# Reading the interface of an acylphosphatase minibinder

The target, acylphosphatase: MENNGKKRVAMRVHGKVQGVFFRASTEEKAQELGLTGFVQNEPDGTVYLEAEGSPEALKQLEQWAQDGPRRAQVKQVEVEEKDSLEGFEKFEQRR

The starting 63-residue minibinder: SFSPEEKEIAKEYIEFQRSYVKKAPPEEFEKIIADFREDLSVYPPELLNYLMSELYEIVAEAQ

A model of the two together, with the target as the first chain:
């Protein structure tokens, strides 16, 4: 189950990032990259996500998140590599 | 009644909603409606209601 070269990364996206279909767009991008995990809106106005997969796919998701969907105005993406896998089986939006 | 910016926002949202629903299996439609409603909650009620009515039509067309 563990360590097929997979990593788990958390990202917190700051800016004008809610109300611009960020979660739905993240889900599409992550699924396209073969990543599993989740994305959710936070009460502080940020978007929070966790993703698991290859380091290359995770880097591509991070690079995508720097821009986000067209209407997003991303100011910062905070990235943290987690110590272990959660074993997510799909990528989904959470509320 | 919508500003030029609101009209552009609405156009882009409707295009995204249509593409997103087209890819989704019907059993996910209730969740999709709920997710989009939450995403739109930052907008004024008139725009929110308009975009939700468009989403309901898109979902109906997909069934």

The site centres on a target loop, Gln18 to Phe21, and the following helix, which carries Arg23, Ala24, Glu27 and Glu28. The target's Arg70, Arg71, Gln93 and Arg95 complete it. The binder approaches with its first two helices and the loop after them.

All structures and binding effects here are computed, not measured, and may be mistaken. Each design is made from, and compared with, the best so far, called the baseline.

## The second helix and the loop beyond it

The first design carries Y43T. Binder Tyr43, in the loop, rests against target Gly19 and hydrogen-bonds to its backbone. The mutation is expected to reduce affinity. No reliable bound arrangement emerges; threonine keeps a hydroxyl but probably lacks the reach and flat surface of the ring.

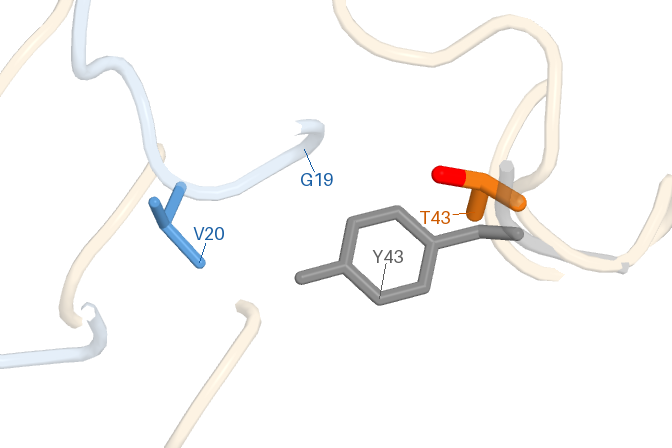
Y43T laid onto the baseline pose near target Gly19 and Val20, with the old side chain gray, the new one orange and target residues blue. Throughout, dashed lines are the polar contacts of just the one model drawn; a bond that most other predictions lack is treated as absent in the text.

D39S changes binder Asp39 in helix 2, which touches target Gly19 and hydrogen-bonds to the backbone of Gly19 and Phe21. This design ranks worse, and its placement is uncertain. Backbone NH groups make good partners for a carboxylate, which a short, neutral serine may imitate poorly.

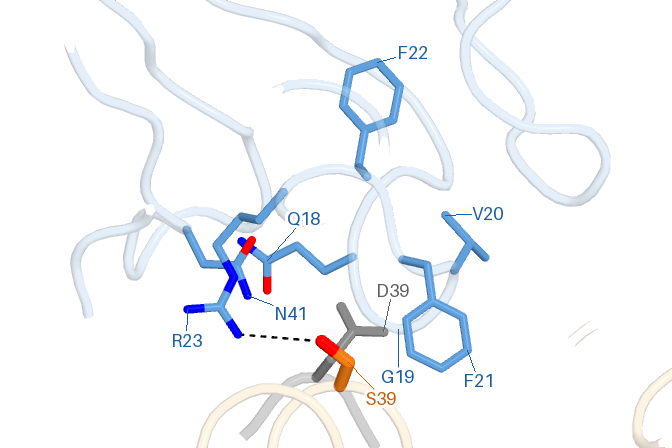
D39S beside target residues Gln18 to Arg23.

E38D shortens binder Glu38, which lies against target Arg23 and Arg95 and forms a salt bridge with Arg23. The modelled interaction gets stronger, and this design becomes the baseline. Binder Asp38 keeps the bridge and Asp39 gains its own to the same arginine, although Asp35 loses its backbone hydrogen bond there. The shorter acid may let both carboxylates share one positive partner.

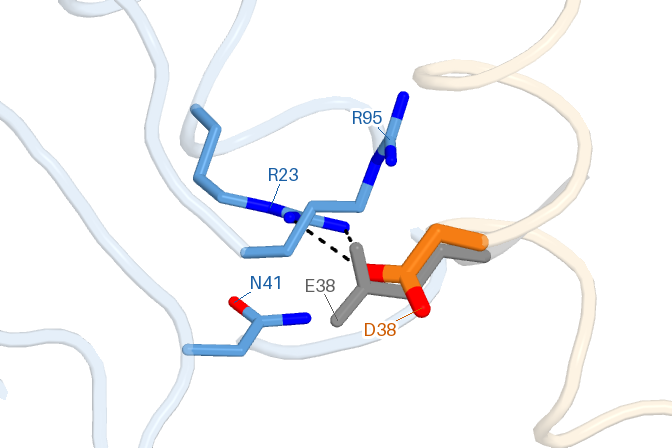
E38D with target Arg23, Asn41 and Arg95.

D39A removes the carboxylate of binder Asp39, which now engages both the target's loop backbone and Arg23. Predicted affinity falls sharply. The model cannot settle on a complex, plausibly because a methyl group supplies neither hydrogen bonds nor charge.

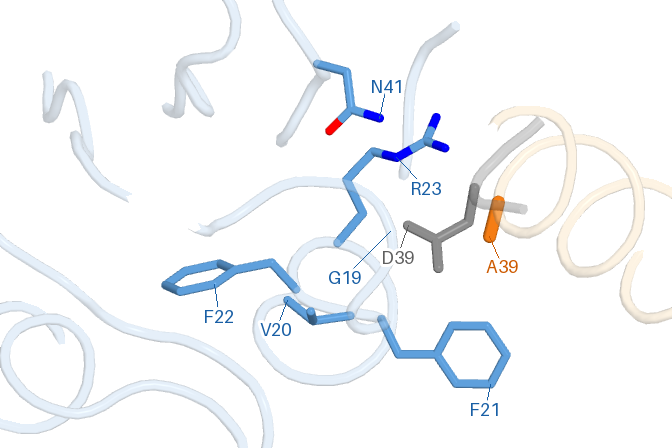
D39A facing target residues Gly19 to Arg23.

Earlier in helix 2, K31L replaces binder Lys31, which hydrogen-bonds to the backbone of target Gln93. The modelled interaction gets weaker. Leucine finds no lasting contact, and binder Glu12 stops packing against target Arg70. Losing the lysine's amino group is the simplest explanation.

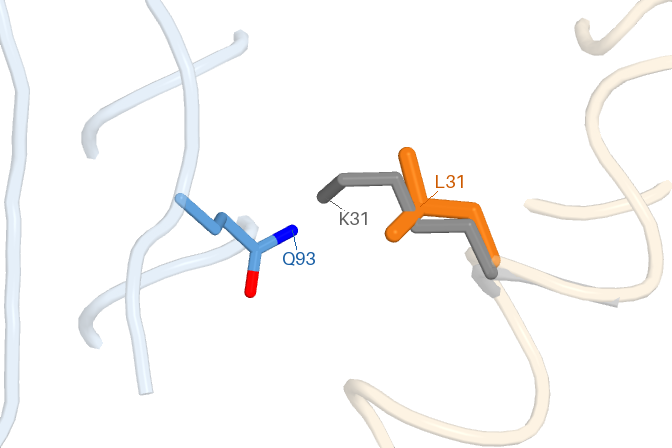
K31L near target Gln93.

Y43D puts an acid where binder Tyr43 covers target Gly19 and bonds to its backbone. The design ranks far worse and has no dependable pose. Like threonine, aspartate lacks the ring, and its charge may be costly to shield from water here.

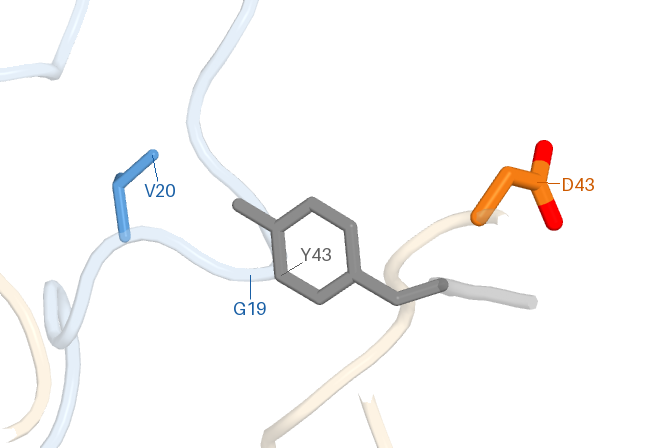
Y43D laid onto the baseline pose beside target Gly19 and Val20.

## Facing the target helix

F16S alters binder Phe16 in helix 1, whose ring contacts target Phe21, Ala24, Ser25 and Glu28. A large loss of affinity is expected. The binder can no longer be placed with confidence, probably because a small polar residue leaves this broad patch uncovered.

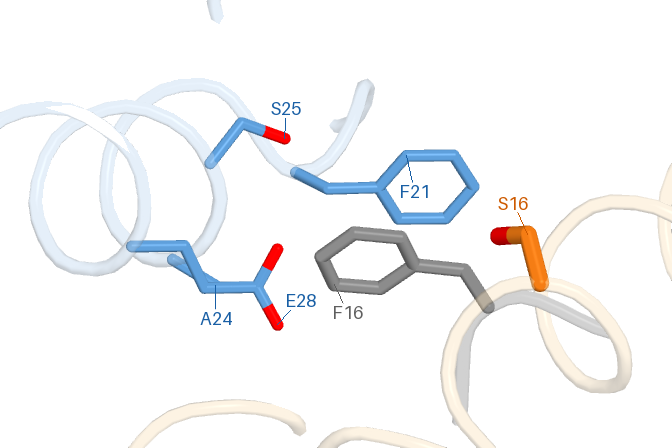
F16S laid onto the baseline pose with target Phe21, Ala24, Ser25 and Glu28.

D38S neutralizes binder Asp38, a salt-bridge partner of target Arg23. It ranks worse than the baseline. Serine hydrogen-bonds to that arginine through both side chain and backbone, and touches target Arg95, but these contacts apparently do not replace the charge pair.

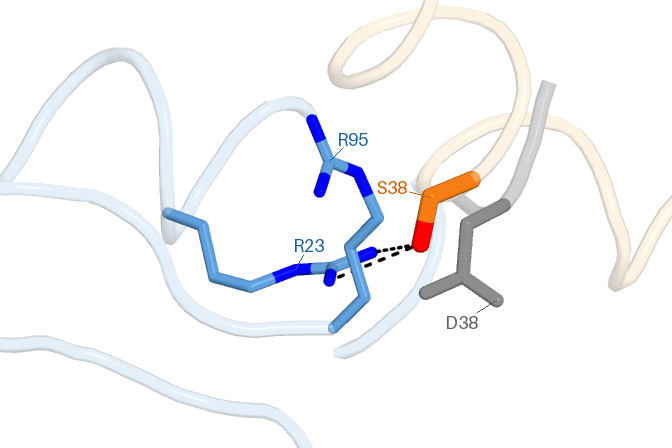
D38S with target Arg23 and Arg95.

D38K reverses the binder's charge at the same bridge to target Arg23. Modelled binding becomes much weaker, with no trustworthy pose. Repulsion from the target's arginines would fit the series: acid is preferred, a neutral residue costs something, and a base costs more.

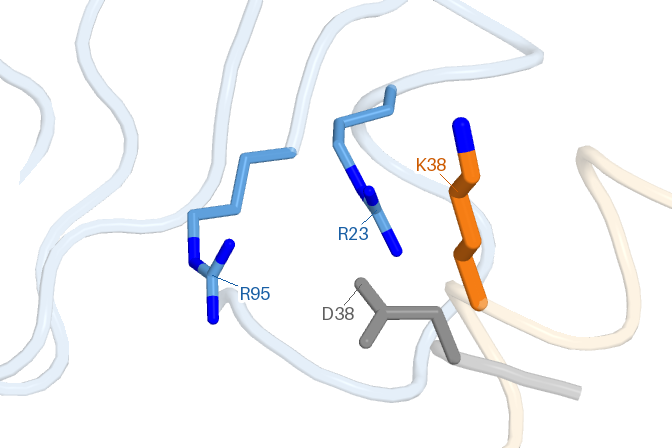
D38K with target Arg23 and Arg95.

## The third helix and the rim

L51I changes the branching of binder Leu51, a helix 3 residue without steady target contact. The mutation is expected to enhance affinity and joins E38D in the baseline. Isoleucine also stays off the target, but binder Asp39 gains a hydrogen bond to the backbone of target Val20. Altered packing within the binder might be responsible, though the contacts do not establish this.

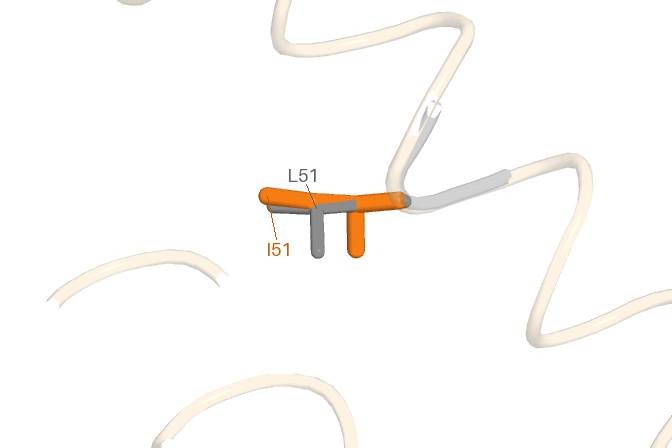
L51I, with no target residue close enough to draw.

A34R places a long, positive side chain at binder Ala34, which only grazes target Arg95. The result ranks worse. The new arginine holds no steady contact, while binder Lys31 gains a salt bridge to target Glu27. These contacts do not explain the decline, although positive charge may be unwelcome near the target's arginines.

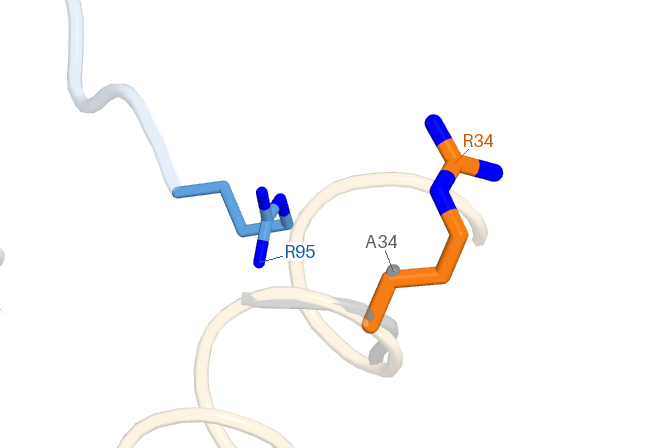
A34R near target Arg95.

## Along the target loop

Y43T returns on the updated baseline, where binder Tyr43 still lies against target Gly19 and bonds to its backbone. This time the modelled interaction gets far weaker. Threonine makes no lasting contact. Binder Tyr13 picks up a hydrogen bond to that backbone, and binder Phe36 and Asp39 meet target Phe21, but helix 1 loses packing against target Arg71 and Glu28. The interface seems to shift without making up for the ring.

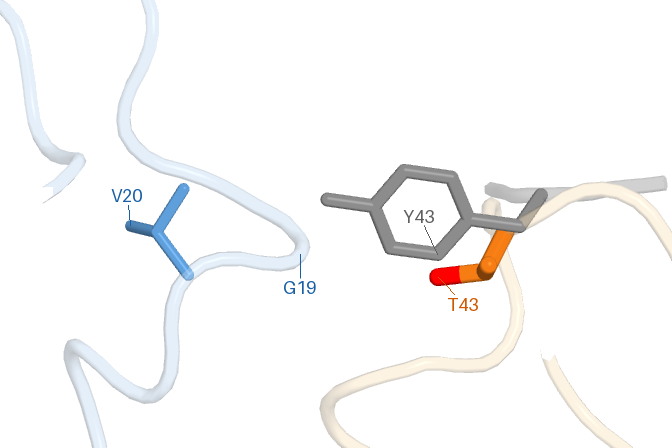
Y43T beside target Gly19 and Val20.

D39T replaces binder Asp39, now touching target Gly19, bonding to the Val20 and Phe21 backbone and pairing with Arg23. It is expected to reduce affinity greatly, and the docking is unresolved. With serine, alanine and threonine all falling short, the carboxylate itself appears to matter.

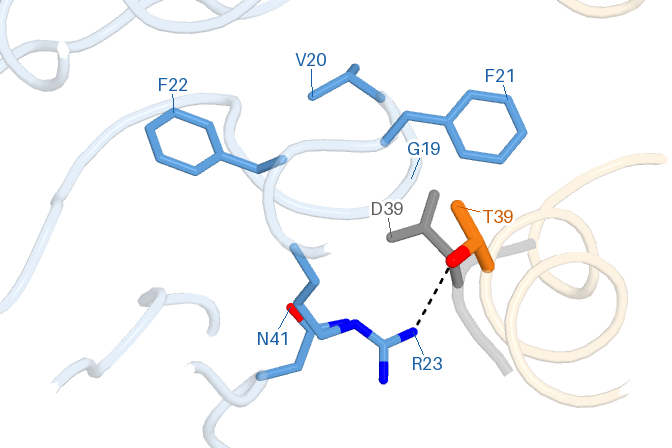
D39T facing target residues Gly19 to Arg23.

## From the target's arginine pair to Phe21

E8K reverses the charge of binder Glu8, which in this baseline only brushes target Arg70 and Arg71. Predicted binding weakens. The lysine sits close to target Arg71, suggesting that repulsion matters even where direct contact is scant.

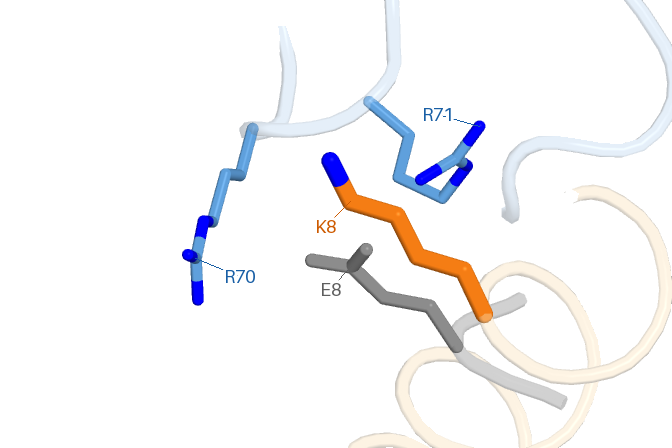
E8K near target Arg70 and Arg71.

Y13S removes the ring of binder Tyr13, which leans on target Phe21. The design ranks far better, so the mutation is carried forward. Serine still touches that phenylalanine. Binder Lys31 gains a salt bridge to target Glu27, and binder Asp35 hydrogen-bonds to target Gln93 while approaching the like charge of Glu27. Meanwhile, target Arg71 loses its packing with binder Ile9 and its bridge to Glu12, and binder Phe16 leaves target Ala24. A smaller side chain may let the binder seat differently, but this mixed exchange does not clearly explain so large a gain.

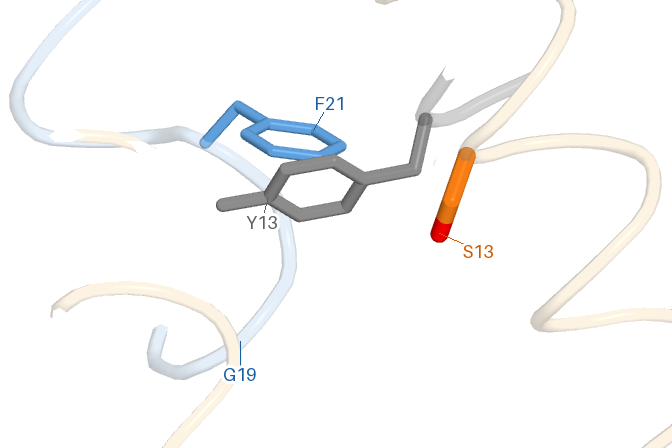
Y13S with target Gly19 and Phe21.

F36Y adds a hydroxyl to binder Phe36, which sits against target Phe21. The modelled interaction gets weaker. Tyrosine preserves that contact, but binder Tyr20 loses its packing against target Ala24. The polar addition may crowd a mostly nonpolar region.

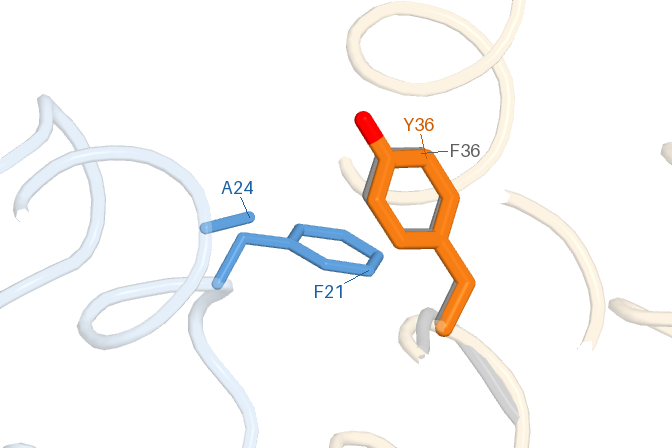
F36Y with target Phe21 and Ala24.

## The interface as a whole

The best design of the series carries Y13S+E38D+L51I. It ranks far better than the start, and its interface is predicted with confidence.

Its sequence: SFSPEEKEIAKESIEFQRSYVKKAPPEEFEKIIADFRDDLSVYPPELLNYIMSELYEIVAEAQ

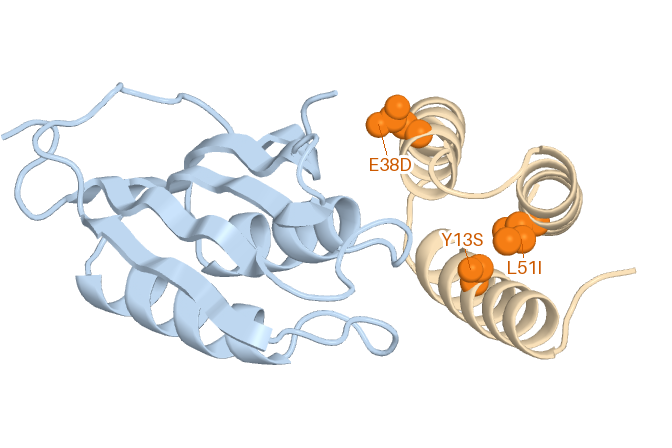
The final complex, with the target pale blue, the binder pale orange and side chains that differ from the start as orange spheres.

The predictions favor a binder that holds the target's Gly19 to Phe21 backbone with an aspartate at position 39 and a tyrosine at 43. They also favor nonpolar cover for target Phe21, supplied by binder Phe16, Phe36 and the untested Leu40, with serine preferred to bulky tyrosine at 13.

Around this centre, the preferred binder has a short acid at 38 for target Arg23 and a lysine at 31, which finally pairs with target Glu27. Isoleucine at binder position 51 seems to help indirectly. For predicted affinity, avoid stripping the binder's rings at 16 or 43, removing the carboxylate at 39, adding a hydroxyl at 36, or placing positive charge at 8, 34 or 38, near the target's arginines.